# Editing a nanobody against a ribonuclease P protein

The starting design is a 113-residue nanobody that sits against helices and neighbouring loops of the ribonuclease P protein component from Phycisphaerae, using all three CDRs and part of its framework.

Target sequence: MLFSRKARLTSKDDFARMFSEGTRKKSGPLLVYRRENELDRARLGLSVPKRVGNAVVRNLIKRRCREAFRALQHDLPGLDIMVTVRFHSPLPMESYKKLIVDGISK

Starting design: DVQLQASGGGSVQAGGSLRLSCVASQNVNSFLLMGWYRQVPGSQRERVALIVKDALFYAGSVEGRFTISRDNAKNSIYLQMNNLKPEDSAVYYCRAVDDDGYWGQGTQVTVSS

A model of the two together, with the target as the first chain:
Amino acid sequence: MLFSRKARLTSKDDFARMFSEGTRKKSGPLLVYRRENELDRARLGLSVPKRVGNAVVRNLIKRRCREAFRALQHDLPGLDIMVTVRFHSPLPMESYKKLIVDGISK
Amino acid sequence: DVQLQASGGGSVQAGGSLRLSCVASQNVNSFLLMGWYRQVPGSQRERVALIVKDALFYAGSVEGRFTISRDNAKNSIYLQMNNLKPEDSAVYYCRAVDDDGYWGQGTQVTVSS
Repeated sequence: MLFSRKARLTSKDDFARMFSEGTRKKSGPLLVYRRENELDRARLGLSVPKRVGNAVVRNLIKRRCREAFRALQHDLPGLDIMVTVRFHSPLPMESYKKLIVDGISK
Repeated sequence: DVQLQASGGGSVQAGGSLRLSCVASQNVNSFLLMGWYRQVPGSQRERVALIVKDALFYAGSVEGRFTISRDNAKNSIYLQMNNLKPEDSAVYYCRAVDDDGYWGQGTQVTVSS
């Protein structure tokens, strides 16, 4: 299934708030920011910089992170989650699922 | 194959308390998340409380009244439900997620006025 537009963090203002107000945690190659939102659902924003790899590698990481988030989405409460990716070899979707869960924990 | 067994439901008057238990067939620390959901007839299951590693999340309608906890030695999670209201009446389900998602059998909670 496709990653819903309603589940995306996309605005520059949302990202700026995450940097200034969100809780940040390193989780392997991910930097995970989280902040409570006023919605009844979780949202995901991704930043996969060019230094991580070529377009094929970056798109693979993006797809697997989105799939990992979708597997968690129905359980998660109203959290905005931003994931910034550092250089690494792409991991299986299940690994990103575990890394995201770790990143939103205390 | 993961099995979850919920228990502890029953009938109670409004203002009362109940404690639900969910025993897992494997180490509860092995799951990415565990929690409690509830369902009234004709509605979708709704999240009540969740443990995500060391983070706890509650539905707004139960926050301050319900407490989720984990006991690793007993491979169990619990839901302590205080100050129960008639609208808390539902079938309560235990949930666990690793690579897959698992549901326990429901346990009925009935709160009378």

Numbering runs sequentially along each chain, without an antibody scheme. CDR1 and CDR3 meet the target helix carrying Lys97, while CDR2 lies over target Pro77, Leu79, Ile104 and Ser105. Binder Tyr37, Arg47 and Arg95 converge on target Asp75.

Every structure and binding outcome here is predicted rather than measured. Each candidate is compared with the parent sequence, the best design so far.

## Candidate 1

Binder Leu32 packs against target Lys97, Lys98 and Val101, Leu33 meets target Asp75, and the Asp98 backbone hydrogen-bonds to target Lys97. How does Leu32Ile/Leu33Gln/Asp98Phe alter recognition of the target?

Result: Predicted recognition worsens greatly, and no reliable pose emerges. Disturbed CDR1 packing is plausible, but no edit can be singled out.

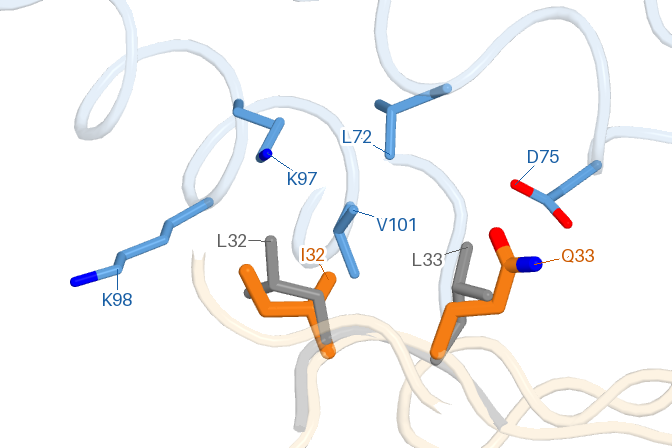
Leu32Ile/Leu33Gln is laid onto the parent's pose near target Asp75, Lys97 and Val101, with old side chains gray, new ones orange and target residues blue. Only one of the repeated predictions is pictured each time, with dashes for its possible hydrogen bonds; some don't hold up in repeat predictions, and the text doesn't count them.

## Candidate 2

In CDR3, Arg95 forms a salt bridge with target Asp75. The Asp98 and Asp99 backbones bond to target Lys97, and Asp99 lies near the like-charged target Glu94. Is binding impaired by Arg95Tyr/Asp98Phe/Asp99Arg?

Result: Yes, predicted binding is impaired. Arg99 keeps its backbone bond, but Phe98 finds no steady contact. Tyr95 hydrogen-bonds to target Asp75, while binder Tyr37 and Arg47 lose their bonds to it. Weakening this polar cluster may outweigh any relief of charge repulsion.

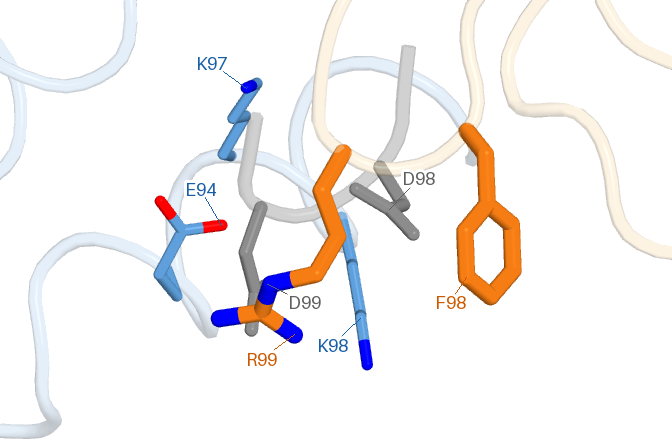
Asp98Phe/Asp99Arg is shown with target Glu94, Lys97 and Lys98.

## Candidate 3

In CDR2, Leu50 grazes target Asp75, and Asp54 grazes target Ser105 and Lys106. Asp99 meets target Glu94 and Lys97. Does Leu50His/Asp54Tyr/Asp99Gln make a better binder than the parent sequence?

Result: No, it is predicted to be far poorer, with no dependable pose. The slight CDR2 contacts do not explain this, and the edits' effects cannot be separated.

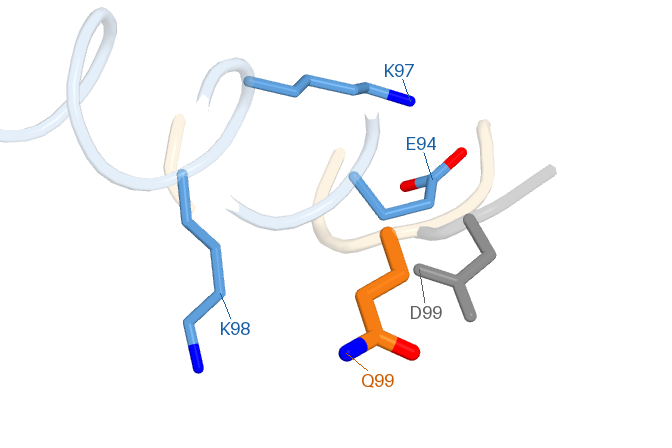
Asp99Gln is shown with target Glu94, Lys97 and Lys98.

## Candidate 4

Binder Lys53 rests on target Val101 and Ser105, Ala55 on target Ser105, and Asp99 beside target Glu94 and Lys97. How does Lys53Leu/Ala55Phe/Asp99Asn alter recognition?

Result: Modelled recognition worsens, and the pose shifts. Leu53 reaches target Arg34, Leu79, Ile104 and Ser105, Phe55 meets target Glu36 and Leu79, and Asn99 keeps its backbone bond. Binder Leu32 trades target Lys97 and Lys98 for Leu76 and Ile104, and binder Arg47 leaves target Asp75. The new hydrophobic contacts apparently fail to repay those losses.

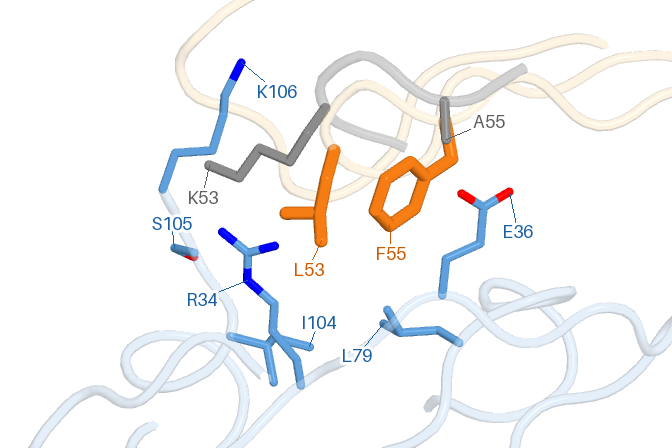
Lys53Leu/Ala55Phe is shown near target Arg34, Glu36, Leu79 and Ile104, with the old binder laid onto the new pose.

## Candidate 5

Binder Leu33 touches target Asp75, Ala55 touches target Ser105, and Phe57 covers target Pro77 and Leu79. Is binding impaired by Leu33Phe/Ala55Gln/Phe57Trp?

Result: Not at all; predicted binding is enhanced, and this becomes the parent sequence. Phe33 additionally reaches target Leu72, Trp57 extends to target Ile104, and Gln55 stays on target Ser105. Binder Lys53 exchanges target Val101 for a salt bridge with Asp102, while binder Val52 leaves target Ile104. The larger aromatic side chains probably cover more nonpolar surface, though the gain belongs to the edits together.

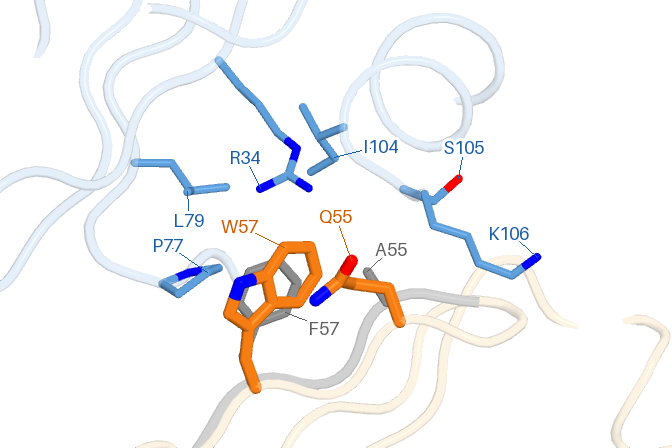
Ala55Gln/Phe57Trp is shown with target Pro77, Leu79, Ile104 and Ser105.

## Candidate 6

Binder Phe33 now packs against target Leu72 and Asp75. Does the reversal Phe33Leu make a better binder?

Result: No, it is predicted to be poorer. Leu33 keeps target Asp75 but misses Leu72. Binder Lys53 loses its salt bridge and Trp57 loses target Ile104, suggesting that the ring both adds contact and helps seat the binder.

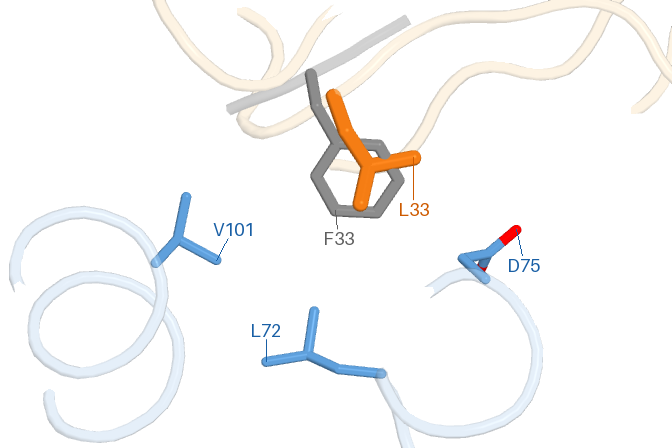
Phe33Leu is shown with target Leu72, Asp75 and Val101.

## Candidate 7

The same ring, lying on target Leu72 and Asp75, is exchanged for an acid. How does Phe33Glu alter recognition?

Result: Predicted recognition worsens sharply, leaving no credible pose. Glutamate would give up nonpolar packing and bring a negative charge beside target Asp75, which probably repels it.

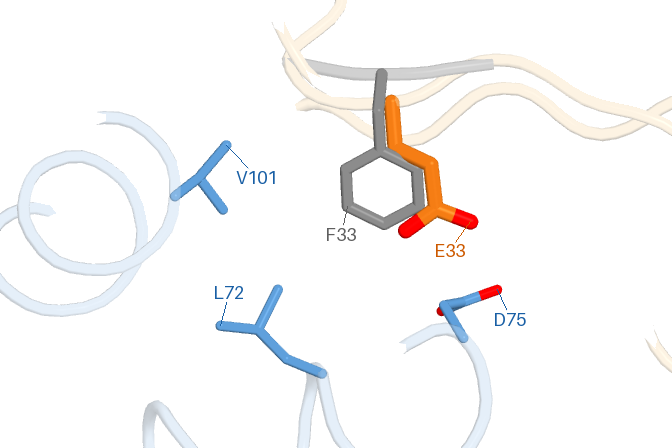
Phe33Glu is laid onto the parent's pose beside target Leu72, Asp75 and Val101.

## Candidate 8

Binder Gln55 rests against target Ser105 in a loop. Is binding impaired by Gln55Leu?

Result: Yes, severely, according to the prediction. Leu55 only brushes target Arg34, Ile104 and Ser105, and binder Trp57 loses target Ile104. This largely polar spot may accommodate a small alanine or a polar glutamine more readily than a bulky hydrophobic group.

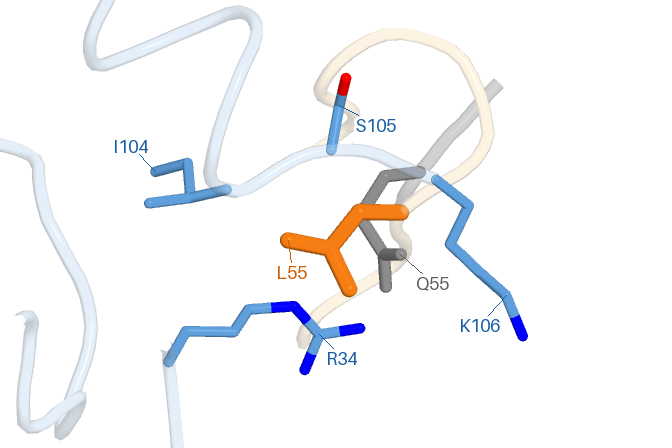
Gln55Leu is shown with target Arg34, Ile104, Ser105 and Lys106.

## Candidate 9

Binder Leu32 packs against target Lys97 and Lys98, whose long side chains offer hydrocarbon surface. Does Leu32Pro make a better binder?

Result: No, it is expected to be much poorer, and no pose is trustworthy. Proline has less reach and constrains the backbone, so it may spoil both the packing and the shape of CDR1.

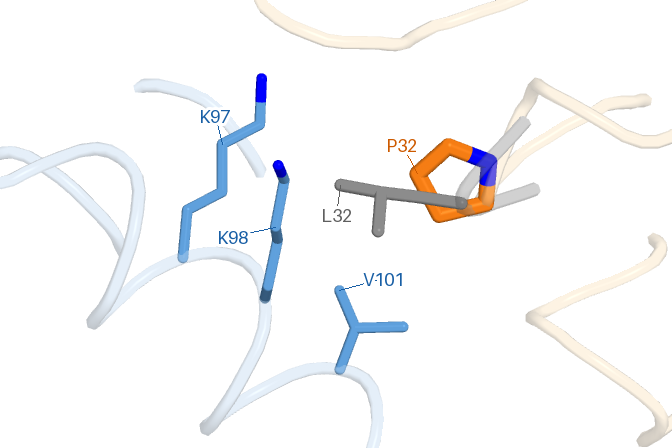
Leu32Pro is shown with target Lys97, Lys98 and Val101.

## Candidate 10

Leu32, still against target Lys97 and Lys98, is exchanged for an aromatic residue. How does Leu32Tyr alter recognition?

Result: Computed recognition worsens greatly, without a convincing pose. Aromatic rings can pack well on lysines, but this one may be too large for the space beside the helix.

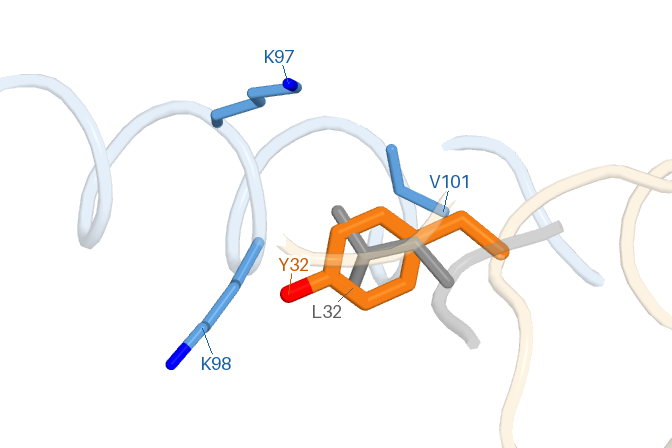
Leu32Tyr is shown with target Lys97, Lys98 and Val101.

## Candidate 11

Binder Leu56, between Gln55 and Trp57, has no steady contact with the target. Is binding impaired by Leu56Ile?

Result: Not at all; predicted binding is enhanced, and the edit joins the parent sequence. Ile56 makes no steady contact either, so direct contacts do not explain the gain. Its branching near the backbone might help position its neighbours.

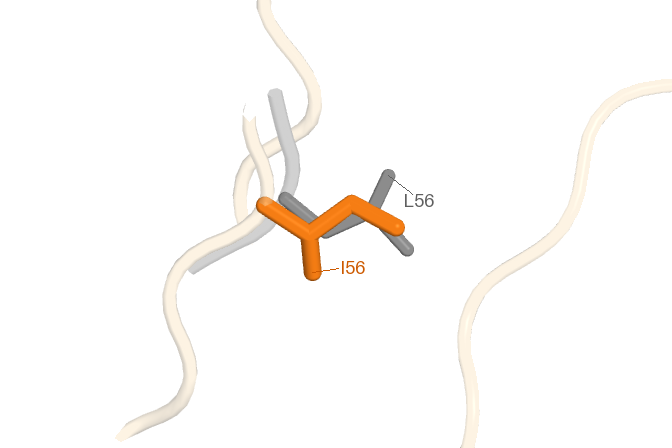
Leu56Ile is shown, with no target residue close enough to be drawn.

## Candidate 12

Binder Val28, in CDR1, also lacks steady contact with the target. Does Val28Ile make a better binder?

Result: No, the two are predicted to be on par, so Val28 stays. Ile28 remains off the interface, where an extra methylene probably matters little.

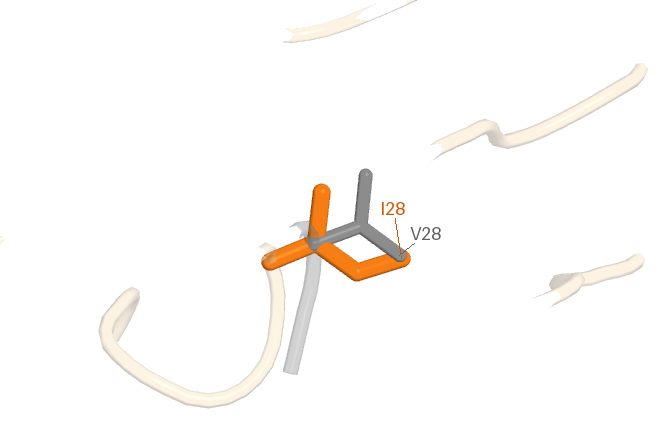
Val28Ile is shown, with no target residue near enough to be drawn.

## Candidate 13

Binder Leu32 still meets target Lys97 and Lys98. With Ile56 now in place, how does Leu32Tyr alter recognition?

Result: Predicted recognition again worsens greatly, with no reliable pose. The CDR2 change apparently does nothing to make room for tyrosine in CDR1.

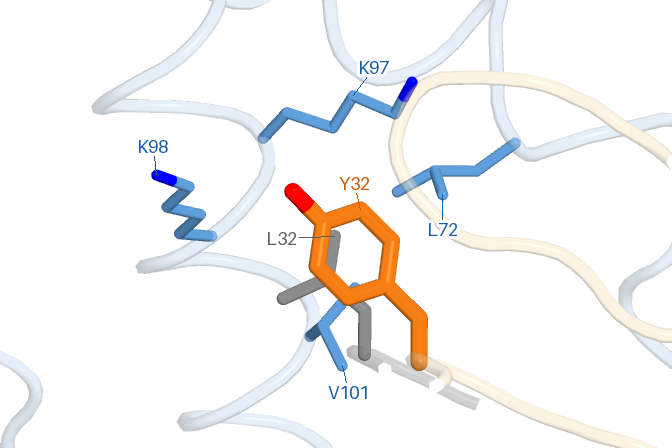
Leu32Tyr is shown with target Leu72, Lys97, Lys98 and Val101.

## Candidate 14

Binder Trp57 spans target Pro77, Leu79 and Ile104. Is binding impaired by Trp57Ser?

Result: Yes, predicted binding is heavily impaired, and the pose becomes uncertain. Small, polar serine probably cannot cover the hydrophobic patch that phenylalanine occupies in part and tryptophan more fully.

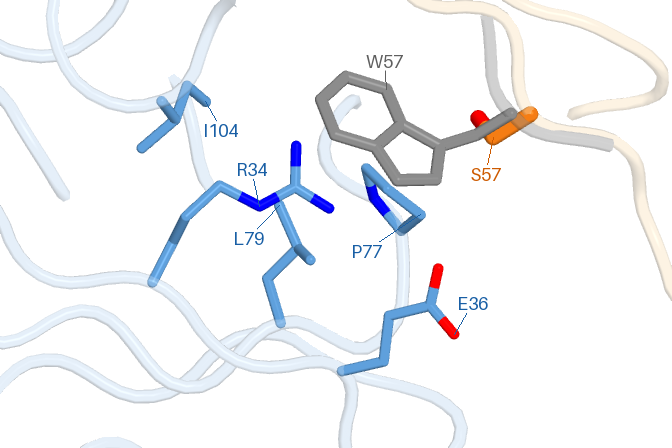
Trp57Ser is shown with target Arg34, Glu36, Pro77, Leu79 and Ile104.

## Candidate 15

Binder Leu32 lies against the positively charged target Lys97 and Lys98. Does Leu32Arg make a better binder?

Result: No, it is modelled as far poorer, with no dependable pose. Arginine adds length and like charge, and either could disrupt a close fit.

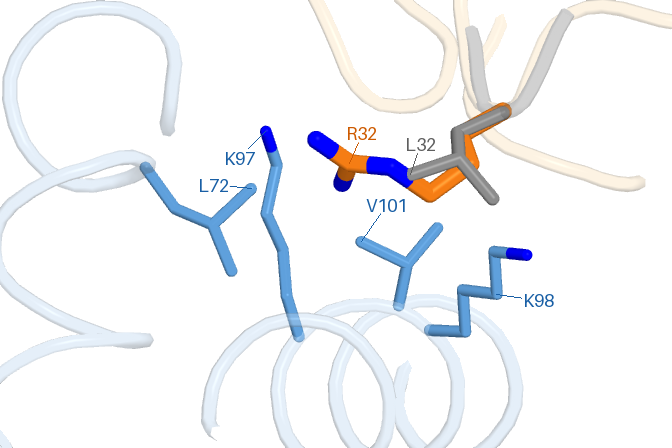
Leu32Arg is laid onto the parent's pose beside target Leu72, Lys97, Lys98 and Val101.

## Candidate 16

Binder Leu32 meets target Lys97 and Lys98, Leu50 skims target Asp75 and Pro77, and Asp99 contacts target Glu94 and Lys97. How does Leu32Glu/Leu50Ile/Asp99Tyr alter recognition?

Result: Predicted recognition worsens sharply, and no pose is convincing. Placing an opposite charge near the lysines does not suffice in this combination. Losing leucine's fit is a plausible cause, but the other edits may contribute.

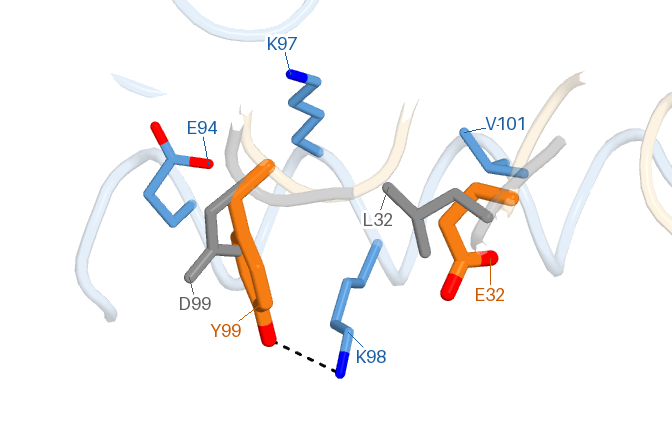
Leu32Glu/Asp99Tyr is shown with target Glu94, Lys97, Lys98 and Val101.

## The best design

Candidate 11, carrying Leu33Phe/Ala55Gln/Leu56Ile/Phe57Trp, is the best overall. It is predicted to bind far better than the start, with moderate confidence in its interface. In this model, Phe33 also touches target Val101, and Gln55 hydrogen-bonds to target Arg34 and packs against target Lys106.

Final sequence: DVQLQASGGGSVQAGGSLRLSCVASQNVNSFLFMGWYRQVPGSQRERVALIVKDQIWYAGSVEGRFTISRDNAKNSIYLQMNNLKPEDSAVYYCRAVDDDGYWGQGTQVTVSS

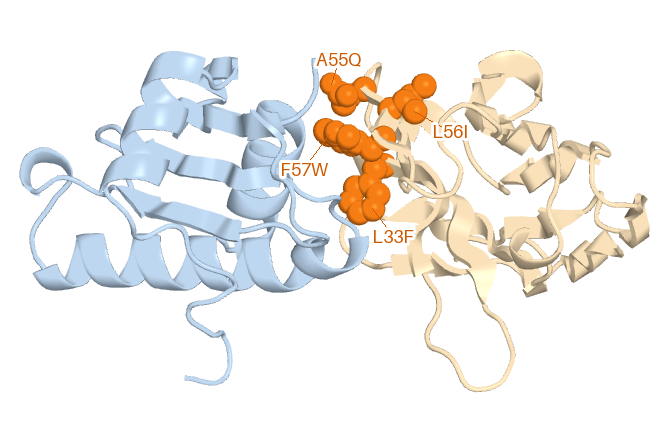
The final complex shows the target in pale blue and the binder in pale orange, with side chains that differ from the start as orange spheres.

## What this target wants

The predictions favor aromatic side chains at two binder positions: Phe33 against target Leu72 and Val101, and Trp57 across target Pro77, Leu79 and Ile104. They favor leucine at 32 against target Lys97 and Lys98, polar glutamine at 55 near target Arg34 and Ser105, and isoleucine at 56, away from direct contact.

The best model also retains binder Tyr37, Arg47 and Arg95 around target Asp75, Lys53 paired with target Asp102, and CDR3 backbone bonds to target Lys97, although no single edit tests these.

The predictions argue against proline, tyrosine or arginine at binder position 32, an acid or the smaller leucine at 33, leucine at 55, and serine at 57. Added hydrophobic bulk appears useful only where the target offers both room and a matching surface.